# Design review: a nanobody against an alanine racemase N-terminal domain-containing protein

The target was a bacterial alanine racemase N-terminal domain-containing protein, possibly a single domain of it.

Target sequence: MPVYLDPQSLGLQPQTIIEEIDCNTIAIVIHRKSRIIMADGKKILAKAEKITNALPDRKVILKTSAPVCRKTLQYLAVNGIEISNY

Starting nanobody, numbered sequentially along the chain: EVQLVESGGGLVQPGGSLRLSCAASGFTFSGSVMSWVRQAPGKGLEWIGVIFVKGQTRYNPSLKSLVTISRDNSKNTLYLQMNSLRAEDTATYYCARNDVWDFFDGSYSFDIWGQGTTVTVSS

Backbone model:
Amino acid sequence: MPVYLDPQSLGLQPQTIIEEIDCNTIAIVIHRKSRIIMADGKKILAKAEKITNALPDRKVILKTSAPVCRKTLQYLAVNGIEISNY
Amino acid sequence: EVQLVESGGGLVQPGGSLRLSCAASGFTFSGSVMSWVRQAPGKGLEWIGVIFVKGQTRYNPSLKSLVTISRDNSKNTLYLQMNSLRAEDTATYYCARNDVWDFFDGSYSFDIWGQGTTVTVSS
């Protein structure tokens, strides 16, 4: 059963979907068909930084159904954001 | 040529502190994810931790209280601060560049390794 966190308690907009994957891992969830590009990657990293500030012991990942462009994949990875495609 | 050179190893008493350095050349250090790894005599490799391009760190949970990883991108240098050293921390310490694509497989692999610097903790 998915467990969702309250995004506003983490300083995020209410439409942001934040899933607790396990006791160590939190996911930003993006379900869409359009490709995730660099502009999206920058926004995702900014959200991840807010989560880390609130929960510094948790790893933040991106969980998405969308294709992710290669440059954006690298950008997120070098900033510690792993990607789970479904 | 791509190179990582560790320094700062030596003999230290139990309870002491030591700071290791790793000088990087031949690649864009500021854009690289870097790790420290150690190998005690007769043992396998033990990952210590990783530092990402903006300075976020993750550590081996068994070592988290003893170590701090930092980087100075203006000097192309990676650091490992070790405190409260014990005899079991005697090892060769390596810096390594992470292969970033292996993060998606849930594994850590390294495509560039230093030669290592030896730390001996002796009473």
């Amino acid at each position: 059963m998915p467990v969702y966190l309250d995004p506003q308690s983490l300083g995020l907009q209410p439409q942001t979907i934040i899933e607790e994957i396990d006791c160590n891992t939190i996911a930003i969830v993006i379900h869409r068909k359009s490709r995730i590009i660099m502009a999206d990657g920058k926004k995702i990293l900014a959200k991840a930084e807010k989560i880390t500030n609130a929960l510094p012991d948790r790893k933040v990942i991106l969980k998405t159904s969308a294709p992710v462009c290669r440059k954006t994949l690298q950008y997120l990875a070098v900033n510690g954001i792993e990607i789970s495609n479904y | 040529e791509v190179q990582l050179v560790e320094s700062g190893g030596g003999l230290v008493q139990p309870g002491g502190s030591l700071r290791l350095s790793c000088a990087a050349s031949g690649f864009t250090f500021s854009g690289s994810v870097m790790s420290w790894v150690r190998q005690a005599p007769g043992k396998g490799l033990e990952w210590i931790g990783v530092i990402f391009v903006k300075g976020q760190t993750r550590y081996n949970p068994s070592l988290k209280s003893l170590v701090t990883i930092s980087r100075d991108n203006s000097k192309n240098t990676l650091y490992l601060q070790m405190n409260s050293l014990r005899a079991e921390d005697t090892a060769t310490y390596y810096c390594a560049r992470n292969d970033v694509w292996d993060f998606f497989d849930g594994s850590y692999s390294f495509d560039i390794w230093g030669q290592g610097t030896t730390v001996t903790v002796s009473s």

The structures and binding outcomes described here were all computed, with no experimental measurement behind them.

## CDR3 and CDR2 around the target's Glu82

The first candidate carried F103T in CDR3, and its affinity was estimated to be lower than that of the starting design. The binder's Phe103 had rested against the target's Glu82. With threonine there, the complex could not be modelled reliably, which suggested that the broad ring helped to seat the loop. The swap was dropped.

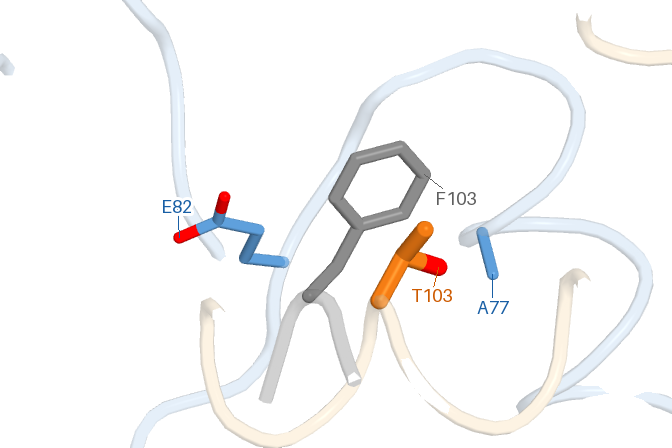
F103T beside the target's Ala77 and Glu82, with the old side chain in gray, the new one in orange and target residues in blue. Only one of the repeated predictions is pictured each time, with dashes for its possible hydrogen bonds; only those that persist from model to model count as bonds in the text.

Carrying R58H in CDR2, the binder was predicted to bind far worse than the starting design. Its Arg58 had formed a salt bridge with the target's Glu82, hydrogen-bonded to the backbone of Gly80 and lain against Lys59 despite their like charges. Histidine gave no dependable binding position. Shorter and mostly uncharged, it probably could not replace those polar contacts, and arginine stayed.

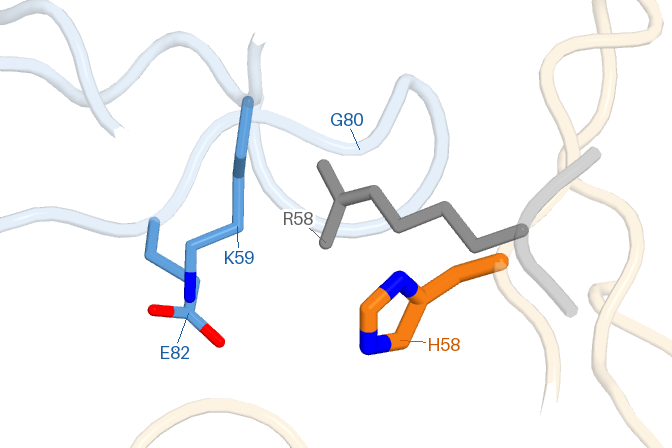
R58H with the target's Lys59, Gly80 and Glu82.

With three CDR3 swaps, W101D, F104Y and D105V, the modelled complex was likely tighter than with the starting design. The binder's Trp101 had leaned on Arg70 and Gln74 of a target helix, whereas Asp101 made a salt bridge with the former and a hydrogen bond to the latter. Tyr104 retained only Ile83 of the old phenylalanine's target contacts, Leu73, Ala77 and Ile83.

The binder's Asp105 had lacked a stable partner, but Val105 touched the target's Ile61, Glu82 and Ser84 and hydrogen-bonded to Ile83, backbone to backbone. The binder's Phe103 gained its own backbone bond to that residue and contacts with the target's Gly80 and Ile81, while its Val53 lost touch with the target's Asn79. Valine favors extended backbones and may have helped CDR3 pair with the target strand, though no single swap could be credited. All three were carried forward.

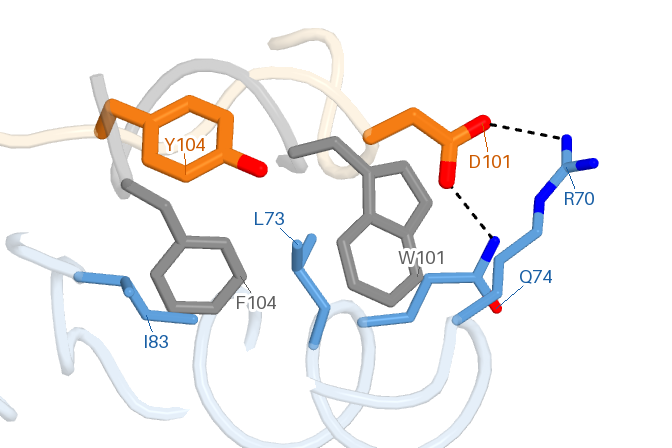
W101D and F104Y, with the old binder laid onto the new pose, beside the target's Arg70, Leu73, Gln74 and Ile83.

F103T was then tried on this new background, and predicted binding worsened against the best design so far. The binder's Phe103 had by now spanned the target's Ala77, Gly80, Ile81 and Glu82, but Thr103 reached only Ala77. The backbone bond to the target's Ile83 also disappeared, so the ring plausibly held the main chain in place for pairing. Phenylalanine was retained.

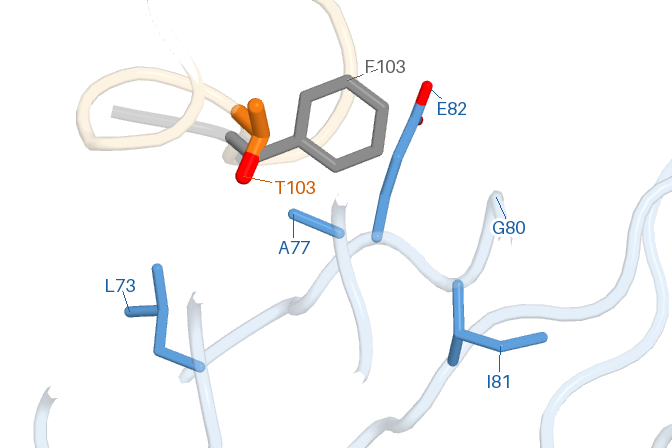
F103T among the target's Leu73, Ala77, Gly80, Ile81 and Glu82.

## The end of the target helix, Ala77 to Asn79

K54Y in CDR2 left the binder's computed hold looser than that of the best design so far. In that design, Lys54 formed a salt bridge with the target's Glu49, while the neutral tyrosine only grazed the target's Asn79. The binder's Phe52 and Val105 also lost their respective contacts with the target's Val78 and Ser84. The missing charge pair was a likely cause, and the swap was set aside.

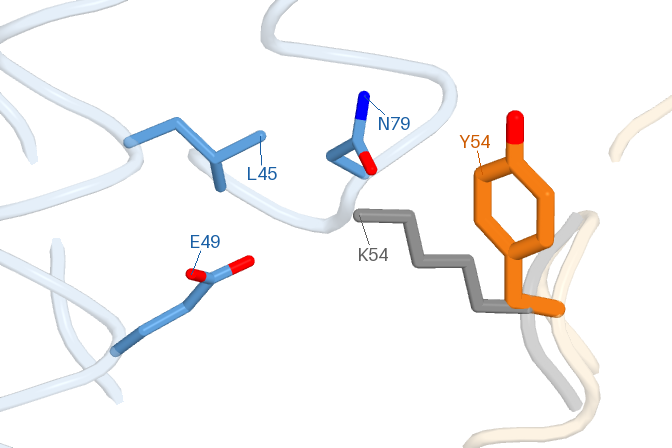
K54Y near the target's Leu45, Glu49 and Asn79.

Once V100G was made in CDR3, the binder was expected to grip far more loosely than the best design so far. Its Val100 had sat against the target's Ala77, and the glycine candidate had no trustworthy placement. Removing the side chain probably cost a hydrophobic contact and made the loop more flexible. Valine stayed.

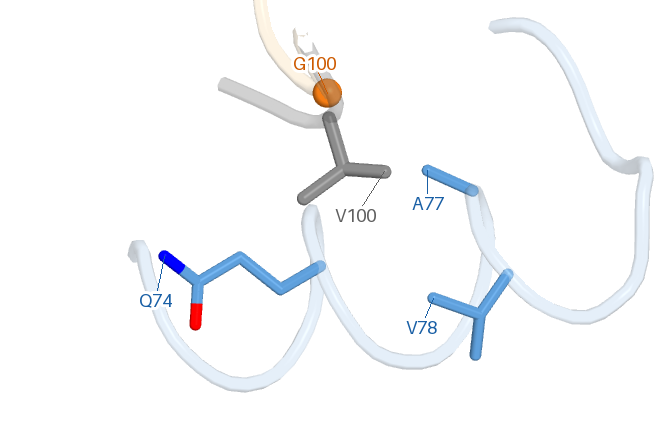
V100G laid onto the earlier design's pose, with the target's Gln74, Ala77 and Val78.

The affinity of the next candidate, V53L in CDR2, was estimated to be lower than that of the best design so far. Like valine, leucine touched the target's Val78 and shared a backbone hydrogen bond with it. However, the binder's neighboring Phe52 lost its contact with that residue. Moving the side-chain branch outward may have disturbed the local fit, and the swap was not kept.

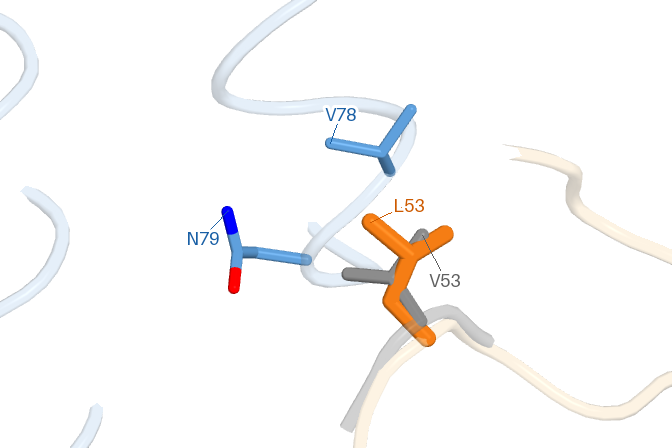
V53L beside the target's Val78 and Asn79.

Carrying V53L together with Y108F in CDR3, the binder was predicted to bind worse than the best design so far. Leu53 behaved as before, and Phe52 again parted from the target's Val78. The binder's Phe108 touched the target's Glu82 but lacked the hydroxyl for the hydrogen bond that tyrosine had made. Since V53L was already unfavorable alone, the cost of losing that bond remained unclear. Neither swap was adopted.

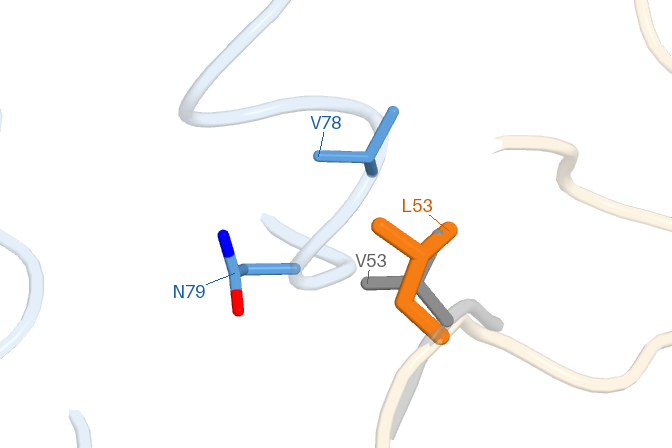
V53L in the two-swap candidate, with the target's Val78 and Asn79.

With V100I in CDR3, the modelled complex was likely about as tight as with the best design so far. Where valine had met only the target's Ala77, isoleucine also reached Gln74 and Val78. The site appeared to accept a slightly larger branched side chain, but the wider contact brought no clear gain, so valine remained.

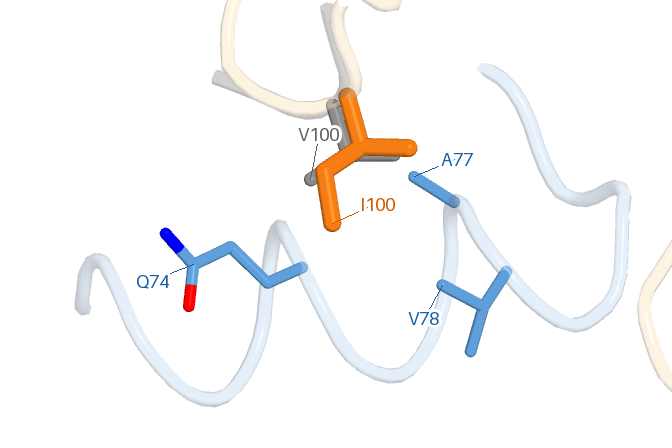
V100I with the target's Gln74, Ala77 and Val78.

V100Y followed at the same position, and computed binding worsened relative to the best design so far. Tyrosine traded valine's contact with the target's Ala77 for glancing ones with Leu73, Gln74 and Ala77, and the binder's Phe103 lost the target's Ile81. The ring was probably too bulky to settle against the helix, and it was discarded.

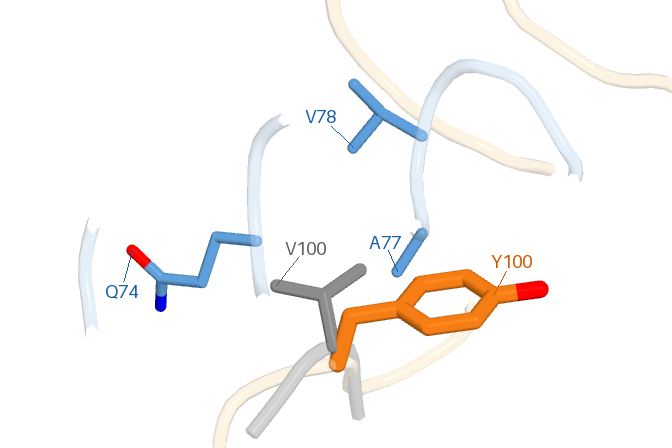
V100Y with the target's Gln74, Ala77 and Val78.

## CDR3 across the target's helix and strand

D101I and V105I together left the predicted hold looser than that of the best design so far. The binder's Ile101 found no lasting partner, giving up aspartate's salt bridge to the target's Arg70 and hydrogen bond to Gln74. Its Ile105 kept the target's Ile61 but lost Glu82, Ser84 and the backbone bond to Ile83. Elsewhere, the binder's Phe52 gained the target's Asn79, and its Arg58 came near the like-charged target Lys59. Either swap could have been responsible, and both were dropped.

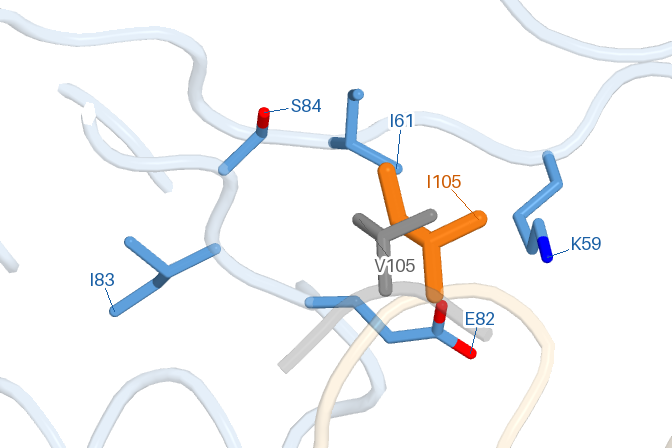
V105I among the target's Lys59, Ile61, Glu82, Ile83 and Ser84.

## CDR1 and the target's Val78

Once V33N was made in CDR1, the binder was expected to grip far more loosely than the best design so far. Its Val33 had made a hydrophobic contact with the target's Val78, and with asparagine no convincing complex emerged. A polar amide was presumably a poor partner for that nonpolar surface, so valine was retained.

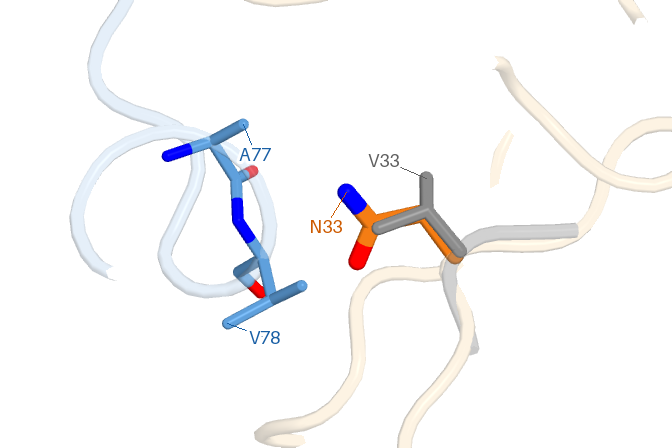
V33N laid onto the earlier design's pose, beside the target's Ala77 and Val78.

For the candidate pairing V33F with F103H in CDR3, affinity was estimated to be far lower than that of the best design so far. The swaps replaced the valine facing the target's Val78 and the phenylalanine covering Ala77 and Gly80 to Glu82, and the binder could no longer be placed with certainty. Crowding at position 33 and a smaller, more polar ring at 103 were both plausible causes. Neither swap went forward.

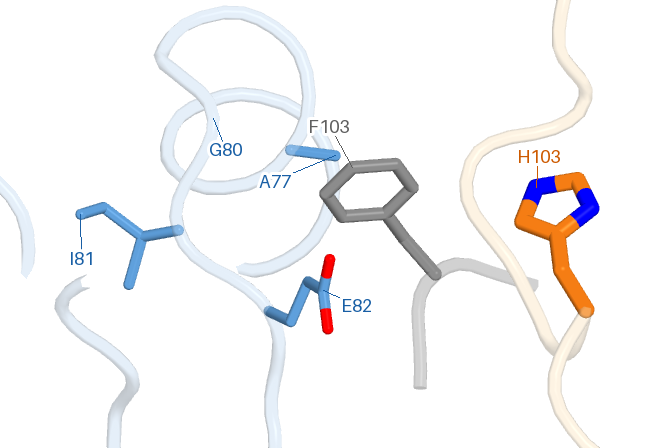
F103H laid onto the earlier design's pose, with the target's Ala77, Gly80, Ile81 and Glu82.

Carrying M34L in CDR1, the binder was predicted to bind better than the best design so far. Neither methionine nor leucine made a persistent contact with the target, so the contacts did not explain the gain. This position usually points into the nanobody core, where leucine might have steadied the loop bearing Val33. The swap was carried forward.

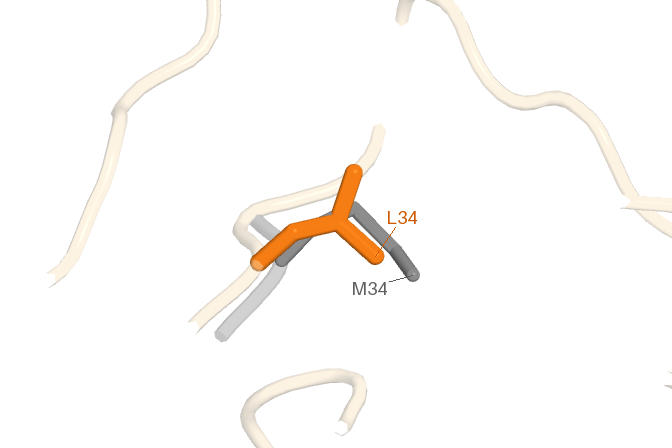
M34L, with no target residue close enough to be drawn.

## CDR3 and CDR2 beside the target's Glu82 and Val78

With G106A in CDR3, the modelled complex was likely looser than with the best design so far, which now included Leu34. The binder's Gly106 had only brushed the target's Glu82, and alanine had no consistent contact. So small a difference explained little, although glycine may have allowed a backbone shape that alanine resisted. Glycine stayed.

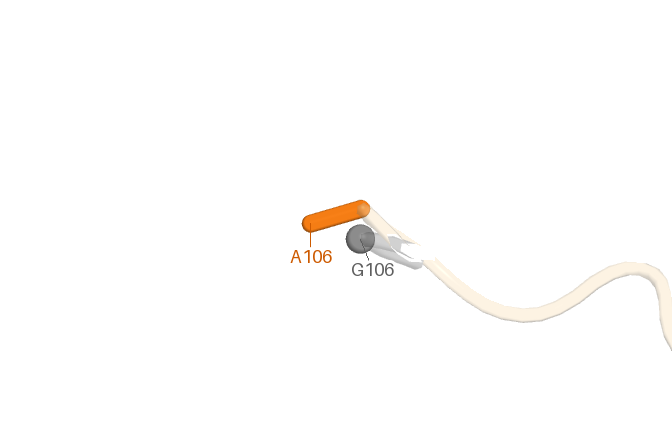
G106A, with no target residue near enough to be shown.

V53I in CDR2 was combined with D99N in CDR3, and predicted binding improved over the best design so far. The binder's Ile53 kept valine's packing and backbone bond with the target's Val78, while position 99 had no stable target contact before or after. The contacts therefore gave no explanation. Isoleucine's valine-like branching or the removal of a charge might have helped, but neither swap was tested alone. Both were kept.

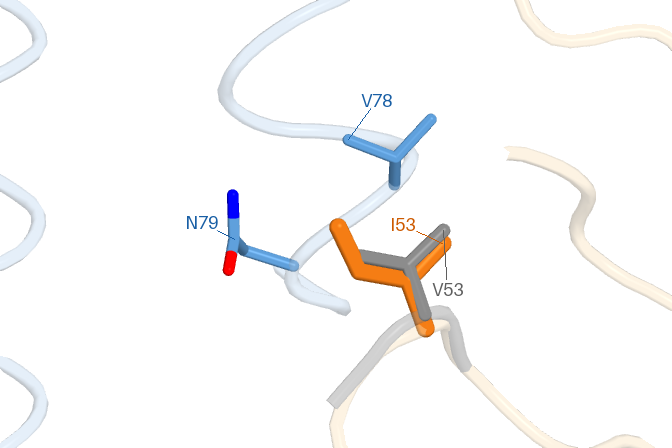
V53I beside the target's Val78 and Asn79.

## The whole interface

The best design overall carried M34L, V53I, D99N, W101D, F104Y and D105V. It was predicted to bind far better than the starting design, and its interface was modelled with confidence.

Final sequence: EVQLVESGGGLVQPGGSLRLSCAASGFTFSGSVLSWVRQAPGKGLEWIGVIFIKGQTRYNPSLKSLVTISRDNSKNTLYLQMNSLRAEDTATYYCARNNVDDFYVGSYSFDIWGQGTTVTVSS

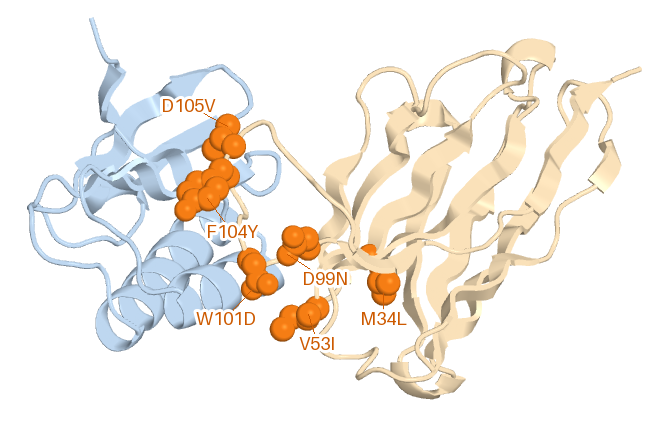
The final complex, with the target in pale blue, the binder in pale orange and side chains that differ from the start as orange spheres.

The predictions favored a binder that covered the target's Ala77 and Val78 with closely fitted nonpolar side chains. On the binder, that meant valine at 33, the ring of Phe52, and valine or isoleucine at 53 and 100. They also favored backbone pairing with the target's Ile83, supplied by the aromatic Phe103 and the compact Val105, with Tyr104 lying against the target's Leu73 and Ile83.

Around this center, the preferred designs matched charges: the binder's Arg58 with the target's Glu82, its Lys54 with the target's Glu49, and its Asp101 with the target's Arg70. The binder's Tyr108 added a hydrogen bond to the target's Glu82, of uncertain worth. Leucine at binder position 34 and glycine at 106 were favored despite little or no direct contact.

The predictions argued against a polar residue at binder position 33, leucine at 53, glycine or a bulky ring at 100, a small side chain at 103, and giving up the positive charge at 54 or 58.